# A nanobody against an Actinomycetes YCII-related domain-containing protein

The surface that this nanobody covers on its target, a YCII-related domain-containing protein from Actinomycetes, combines a helical stretch with strand and loop residues. The helical part mixes charged and hydrophobic side chains, while the strands offer mostly small or aromatic ones.

Target sequence: MANPTHVLVHRYTPGTGPQEGTTELDAEMRVWAELDAQLRKAGQLVEGWALSDATATFGNTGTAASSQVVFALHAVAVDSDEAAQQLAARMPHLDYGSTTVHPVMS

Starting nanobody (VHH): QVQLVESGGGLVQPGGSLRLSCAASGFDADGFFMNWYRQVPGQGLEWVTSIFASGDTDYADSVKGRFTVSRDNPKSTVSLQMNSLKPEDTGVYYCMALKRYPFAGSHWGQGTQVTVSS

Folding the sequences together gives this model.
Amino acid sequence: MANPTHVLVHRYTPGTGPQEGTTELDAEMRVWAELDAQLRKAGQLVEGWALSDATATFGNTGTAASSQVVFALHAVAVDSDEAAQQLAARMPHLDYGSTTVHPVMS
Amino acid sequence: QVQLVESGGGLVQPGGSLRLSCAASGFDADGFFMNWYRQVPGQGLEWVTSIFASGDTDYADSVKGRFTVSRDNPKSTVSLQMNSLKPEDTGVYYCMALKRYPFAGSHWGQGTQVTVSS
Repeated sequence: MANPTHVLVHRYTPGTGPQEGTTELDAEMRVWAELDAQLRKAGQLVEGWALSDATATFGNTGTAASSQVVFALHAVAVDSDEAAQQLAARMPHLDYGSTTVHPVMS
Repeated sequence: QVQLVESGGGLVQPGGSLRLSCAASGFDADGFFMNWYRQVPGQGLEWVTSIFASGDTDYADSVKGRFTVSRDNPKSTVSLQMNSLKPEDTGVYYCMALKRYPFAGSHWGQGTQVTVSS
């Protein structure tokens, strides 16, 4: 099992994205499945987690509120920051969400 | 813990049929996007077919008309009926489950070997 080099944090804007029961959702699910399969074949997927909505928030939240919420994480093992960025750019939710790329601190 | 176990593989002559099963445990399969992939010798991992939570299905062009995917919700199983098998269908067949929101985590079985040999 390779150690992860980067964590990708996936967020979306609540109320946006493809709707249940539509061909748009089916198409997006296909892309997610293909990305998972490709990452596993390349030995690049260390772990993925699907996350439910946050149930609690602790501490000072600051003044800036994001409309986007985290829904998933990928821990990946790739050769460079550029490789991690190229992977993030392929995510299917980027029209209504975002992905941030975080190198794992050594 | 979600687990997927494939079964039903074997050796068959060209033109023959096999029925694969994917048994799911640790979740209700009726809420998942279920897929069959195959690892073809000398190639890579290839998508074969999908059955969506809605019950809709889709197939790779190479298997359309010959393969039928179905779901038995009471048994938490997904089946792949493979007819008119060809040598190029040889490979290890994997079942994979992915839940709608969030999409990052997938579950894969260990695979079942299908060999089509003249």

All structures and binding outcomes here are computer predictions rather than measurements, with variants judged by how a model scores their interface. Each variant is built on, and compared with, the best design so far, called the template. Replacements are always in the binder, and numbering is sequential along each chain, with no antibody scheme.

## Ala104→His

Ala104→His, in CDR3, leaves the score about level, and the template stands. Alanine grazes target Trp49, Ala50, Ala72 and His74, whereas histidine grazes only Ala50. Binder Phe103 picks up packing against target Ala72, without evident benefit.

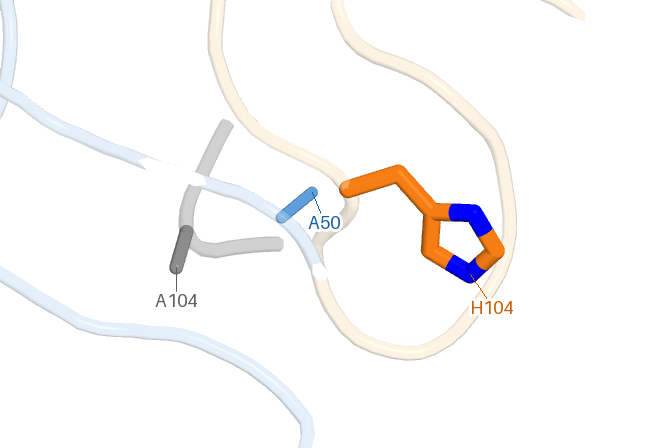
Ala104→His near target Ala50, with the old binder laid onto the new pose, the old side chain in gray, the new in orange and target residues in blue. Dashes in these pictures mark polar contacts in a single prediction; some don't hold up in repeat predictions, and the text doesn't count them.

## Phe103→Pro/Gly105→Asn

The CDR3 pair Phe103→Pro/Gly105→Asn brings neither predicted gain nor loss and is not kept. Proline retains the phenylalanine's contacts with target Met29 and Trp32 but loses Phe71. Asparagine rests against target Trp49 and Ala50, where glycine makes little contact, so the two effects may cancel.

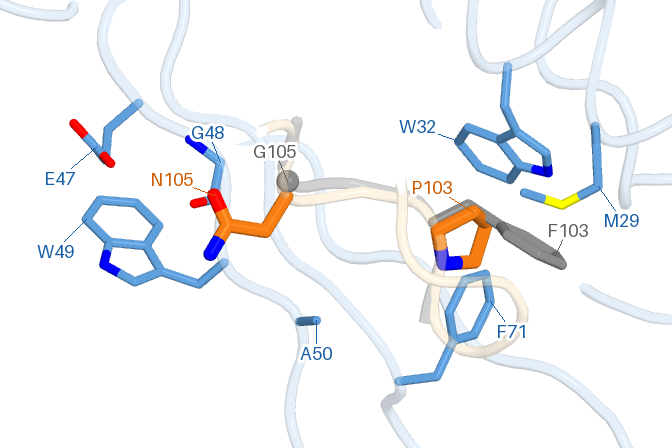
Phe103→Pro/Gly105→Asn among target Met29, Trp32, Trp49, Ala50 and Phe71.

## Gly105→Val

Gly105→Val is superior by the score and becomes the template. Glycine only skims target Gly48 and Ala50, while valine packs against both and against Trp49. Its compact hydrophobic side chain probably covers strand surface that glycine leaves open.

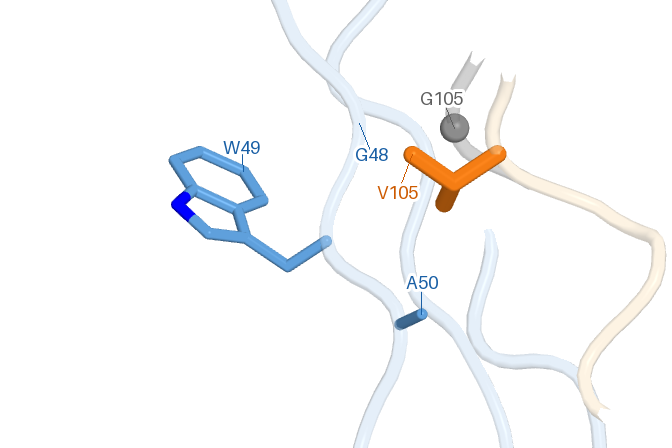
Gly105→Val beside target Gly48, Trp49 and Ala50.

## Phe33→Arg/Ser106→Arg

With Phe33→Arg/Ser106→Arg comes a large predicted loss. In the template, Phe33 of CDR1 lies against target Met29, Arg30 and Ala33, and Ser106 of CDR3 hydrogen-bonds to target Asp36 and Arg40. The variant cannot be placed reliably. Long, positive side chains near target arginines could cause crowding or repulsion, but neither replacement is tested alone.

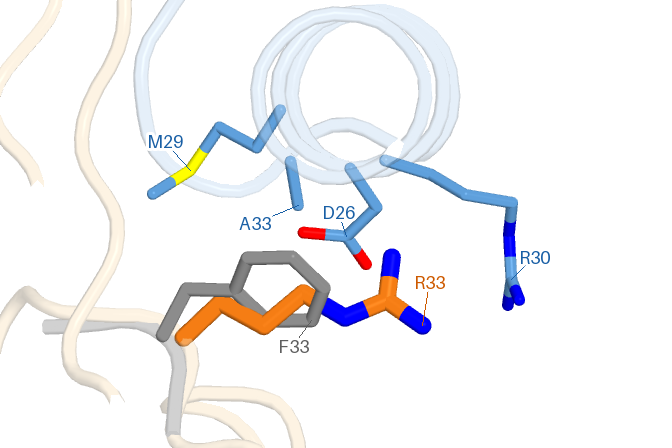
Phe33→Arg near target Asp26, Met29, Arg30 and Ala33, with the variant laid onto the earlier design's pose.

## Tyr101→Ile/Pro102→Phe

Tyr101→Ile/Pro102→Phe, in CDR3, scores much like the template and is set aside. Isoleucine loses the tyrosine's faint touch on target Thr16. Phenylalanine keeps the proline's contact with target Ala50 but not Phe71, suggesting that this part of the loop tolerates change.

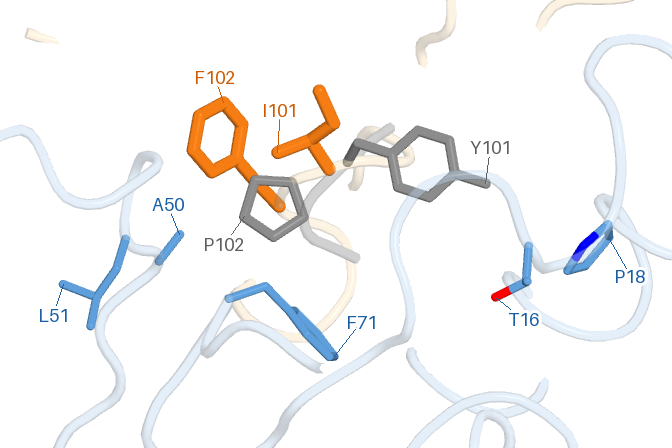
Tyr101→Ile/Pro102→Phe with target Thr16, Pro18, Ala50, Leu51 and Phe71.

## Ser106→Gly

Ser106→Gly gives a predicted gain and is carried forward. Like serine, glycine hydrogen-bonds to target Asp36 and Arg40, doing so through its backbone. Lacking a side chain may let it settle more comfortably against the helix. The gain comes although target Ala33 loses its packing with binder Phe33 and its backbone hydrogen bond with binder Tyr37.

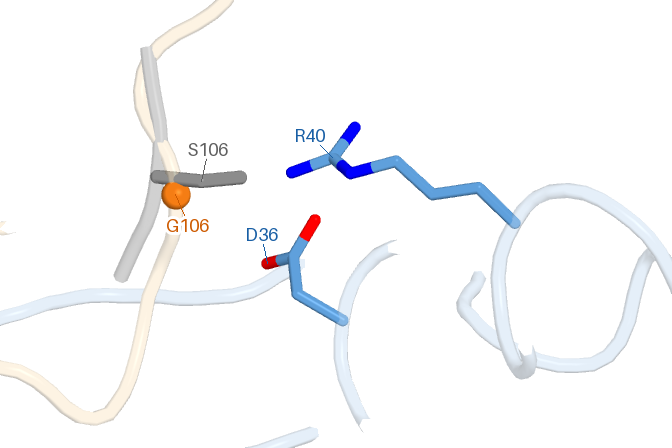
Ser106→Gly beside target Asp36 and Arg40.

## Arg100→Tyr/Pro102→Arg

The CDR3 variant Arg100→Tyr/Pro102→Arg is superior by the score and takes over as the template. Position 100 trades a salt bridge with target Glu20 for packing against Leu25, Asp26 and Met29, plus a hydrogen bond to Asp26. Tyrosine's ring and hydroxyl suit such a mixed patch. Position 102 keeps target Phe71 and exchanges Ala50 for Tyr12. Meanwhile, binder Phe103 leaves target Met29, and binder Ala104 leaves target Phe71. Either replacement could account for the gain.

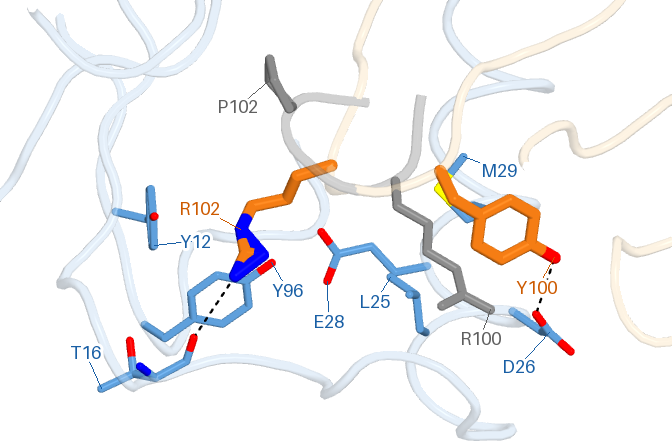
Arg100→Tyr/Pro102→Arg among target residues including Tyr12, Leu25, Asp26 and Met29.

## Phe33→Tyr/Gly106→His

Phe33→Tyr/Gly106→His is far inferior by the score. No dependable pose shows what becomes of the phenylalanine's packing against target Met29 and Arg30, or the glycine's bonds to Asp36 and Arg40. Histidine may be too bulky for that close backbone approach, though the added tyrosine hydroxyl could also matter.

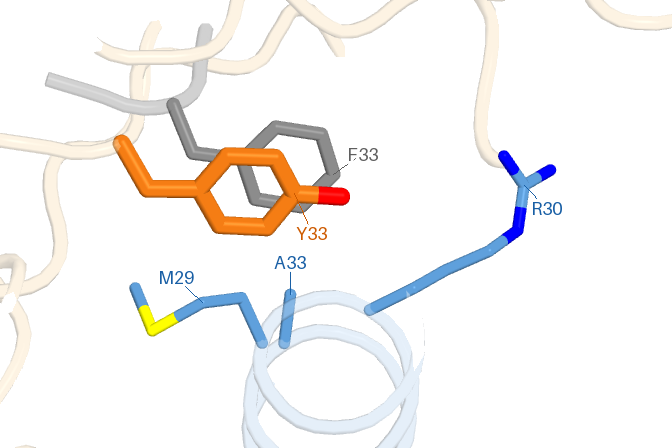
Phe33→Tyr near target Met29, Arg30 and Ala33.

## Leu98→Asn/Tyr100→Leu

Leu98→Asn/Tyr100→Leu, in CDR3, produces a large predicted loss. Leu98 spans target Met29, Trp32 and Ala33, while the polar asparagine retains only Met29. Leucine at 100 meets target Ala50 instead of Leu25, Asp26 and Met29. Binder Tyr37 regains its bond to the target Ala33 backbone, but poorer coverage of the helix probably outweighs this.

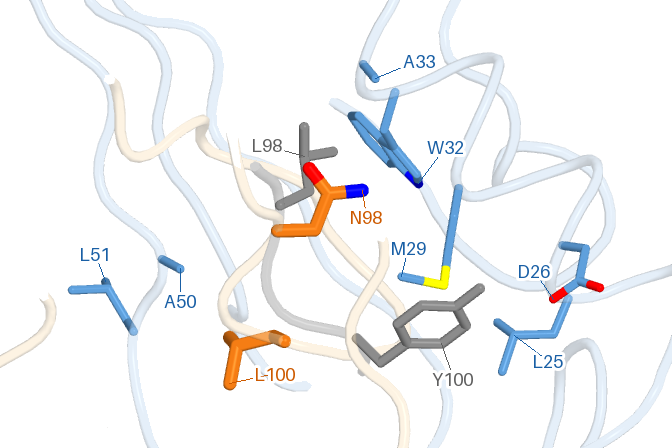
Leu98→Asn/Tyr100→Leu with target Leu25, Asp26, Met29, Trp32, Ala33 and Ala50.

## Phe52→Leu/Gly106→Leu

For Phe52→Leu/Gly106→Leu, the predicted loss is large. The template's Phe52, in CDR2, rests on target Asp26, and its Gly106 bonds to target Asp36 and Arg40. The variant has no trustworthy pose, so crowding at 106 is only an inference, and the missing ring at 52 may contribute.

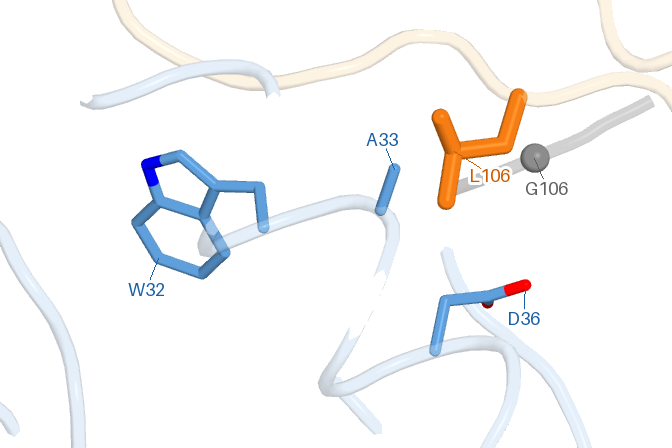
Gly106→Leu near target Trp32, Ala33 and Asp36.

## Asn35→Lys

The CDR1 replacement Asn35→Lys is far inferior by the score. Asparagine just brushes target Ala33, and with lysine the model finds no convincing placement for the binder. A lightly contacting position may still lack room for a long, charged side chain.

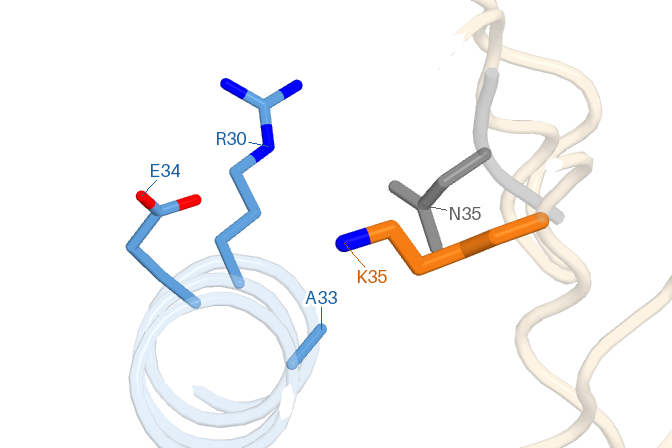
Asn35→Lys near target Arg30, Ala33 and Glu34.

## Phe52→Asp/Phe103→Asp

Phe52→Asp/Phe103→Asp yields a predicted loss. Position 52 still touches target Asp26, position 103 still touches target Ala50, and binder Leu45 gains contact with target Ala37. However, Asp52 puts a negative charge beside that of target Asp26. Repulsion is a plausible cause, as is the removal of aromatic surface.

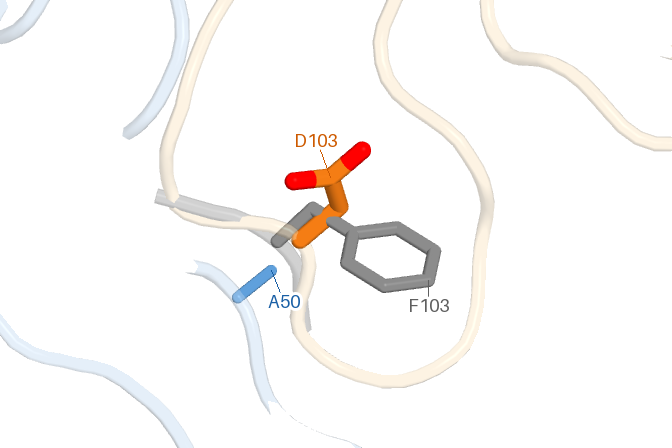
Phe103→Asp beside target Ala50.

## Phe52→His

Phe52→His is inferior by the score. Histidine preserves the packing against target Asp26 and adds a hydrogen bond to it, so the contacts do not explain the loss. An extra hydrogen bond need not improve an interface, since polar groups must give up water to form it.

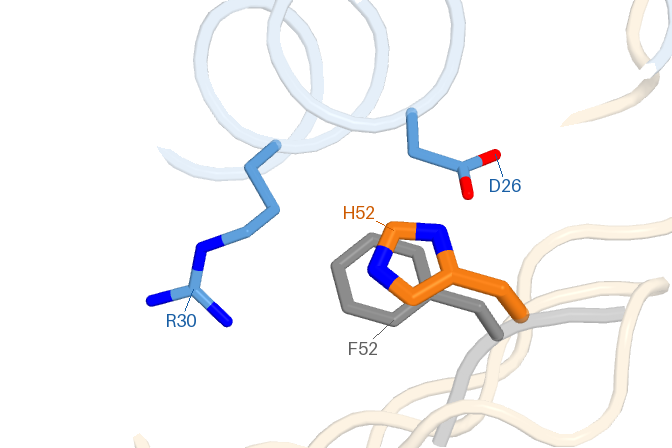
Phe52→His beside target Asp26 and Arg30.

## Tyr100→Phe/Tyr101→Val

Tyr100→Phe/Tyr101→Val results in a predicted loss. Without the hydroxyl, position 100 loses its bond to target Asp26 and touches only Glu20 and Leu25. Valine gives up the hydrogen bond and packing that Tyr101 makes with target Glu20 in this template. These losses apparently outweigh changes nearby: binder Arg102 leaves target Tyr12 for the Leu51 backbone and a salt bridge with Asp53, and binder Phe103 regains target Met29.

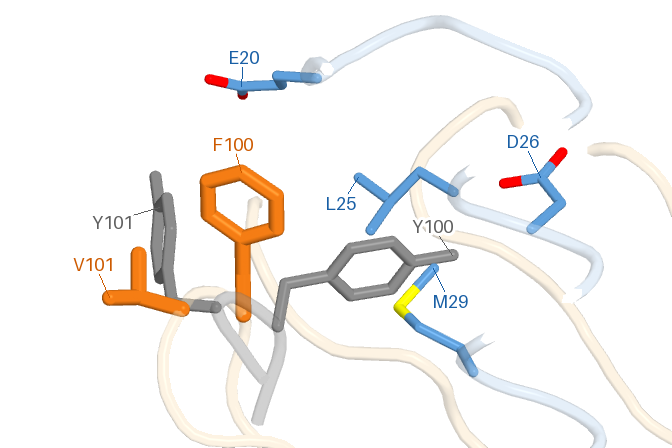
Tyr100→Phe/Tyr101→Val with target Glu20, Leu25, Asp26 and Met29.

## Tyr101→Lys/Phe103→Gly

Tyr101→Lys/Phe103→Gly delivers a predicted gain, and both replacements enter the template. Lysine swaps the tyrosine's contacts with target Glu20 for a hydrogen bond to the Pro18 backbone and packing against Leu25. Phe103 by now packs only against target Ala50, which glycine scarcely reaches. Lysine's reach, glycine's flexibility or both may help.

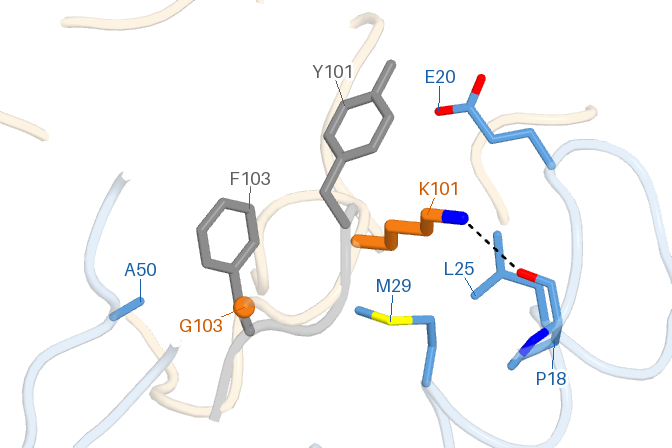
Tyr101→Lys/Phe103→Gly among target Pro18, Glu20, Leu25, Met29 and Ala50.

## Phe33→Leu/Asp56→Arg

Phe33→Leu/Asp56→Arg is superior by the score and is adopted as the template. In CDR2, Asp56 sits near the like-charged target Asp26, whereas arginine forms a salt bridge with it. Leucine keeps target Met29 but drops Arg30 and Ala33, and binder Lys101 adds contact with target Glu20. Charge reversal is an attractive explanation, although it is not isolated here.

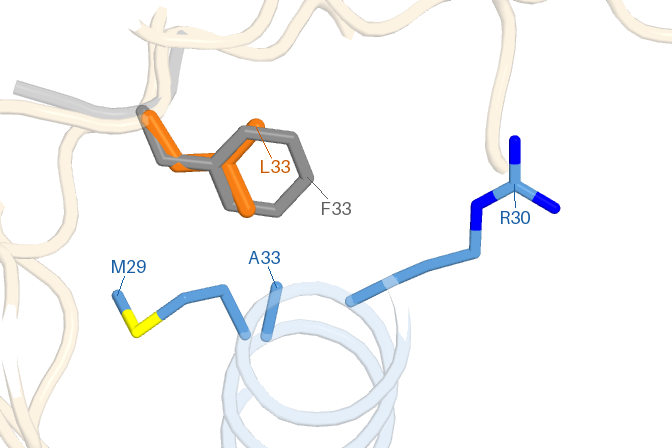
Phe33→Leu near target Met29, Arg30 and Ala33.

## Leu33→Met/Arg56→Asp

Leu33→Met/Arg56→Asp brings a predicted loss. Methionine extends the packing from target Met29 to Arg30 and Ala33, but aspartate turns the salt bridge with target Asp26 back into a like-charge pair. Binder Lys101 also slips off target Glu20 and Leu25. This suggests, without proving, that charge at 56 matters more than broad contact at 33.

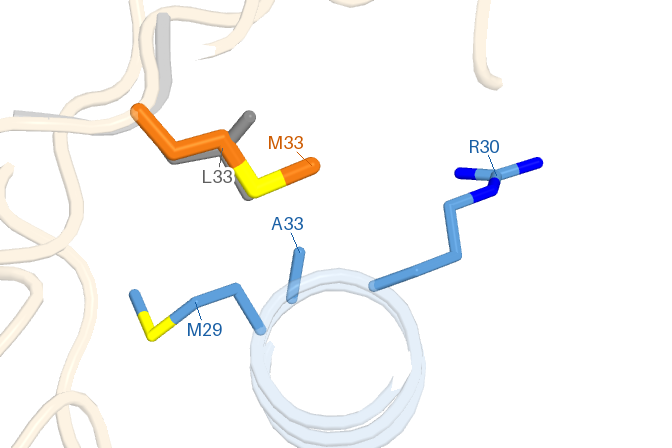
Leu33→Met near target Met29, Arg30 and Ala33.

## Gly106→Tyr

Gly106→Tyr is far inferior by the score. The backbone bonds to target Asp36 and Arg40 vanish, and tyrosine merely grazes Gly48 and Ala50. Binder Lys101 loses target Glu20 and Leu25, binder Ala104 loses target Trp32, and binder Arg102 gains a bond to the target Thr16 backbone. Bulk at this one position seems enough to displace the loop.

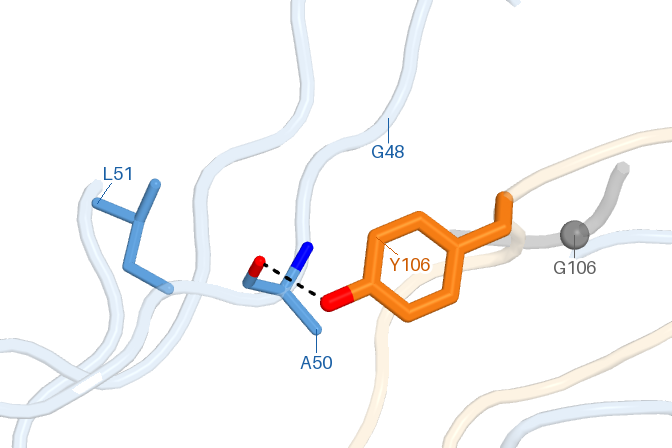
Gly106→Tyr near target Gly48, Ala50 and Leu51, with the old binder laid onto the new pose.

## What this target wants from a binder

The best design is the template established by Phe33→Leu/Asp56→Arg, which also carries Arg100→Tyr/Tyr101→Lys/Pro102→Arg/Phe103→Gly/Gly105→Val/Ser106→Gly. It is far superior to the start by the score, and its interface is predicted with confidence.

Final sequence: QVQLVESGGGLVQPGGSLRLSCAASGFDADGFLMNWYRQVPGQGLEWVTSIFASGRTDYADSVKGRFTVSRDNPKSTVSLQMNSLKPEDTGVYYCMALKYKRGAVGHWGQGTQVTVSS

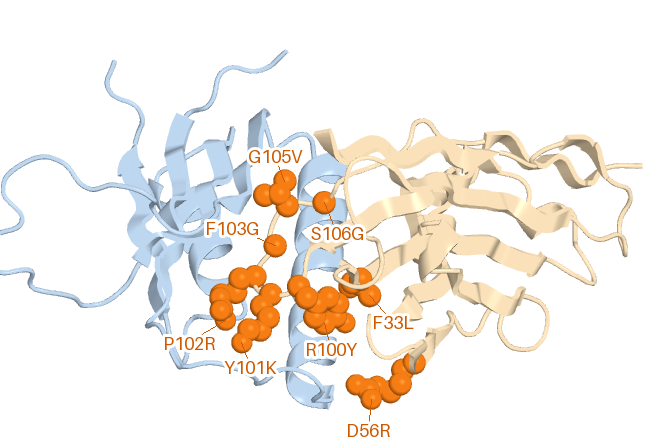
The whole final complex, with the target pale blue, the binder pale orange and side chains that differ from the start as orange spheres.

The predictions favor a CDR3 that covers both helix and strands. The clearest preferences, each isolated by a single replacement, are glycine at 106, whose backbone bonds to target Asp36 and Arg40, and hydrophobic valine at 105, against target Gly48 and Trp49. Paired replacements support hydrophobic Leu98 over target Met29, Trp32 and Ala33, and Tyr100 against target Leu25 and Met29 with a bond to Asp26. They also support long side chains at 101 and 102, where lysine reaches target Glu20 and Leu25 and arginine reaches Tyr12 and Phe71.

Outside CDR3, the favored design matches charges, with binder Arg56 facing target Asp26 and the unvaried Asp58 facing target Arg30. Binder Phe52 lies against both target residues, and Leu33 covers target Met29. Framework Tyr37, Leu45, Trp47 and Trp108 add helix contacts, though none is varied.

The predictions argue against bulk at 106, lysine at 35, histidine at 52, acidic side chains beside target Asp26, and giving up the helix contacts of 98 and 100 together.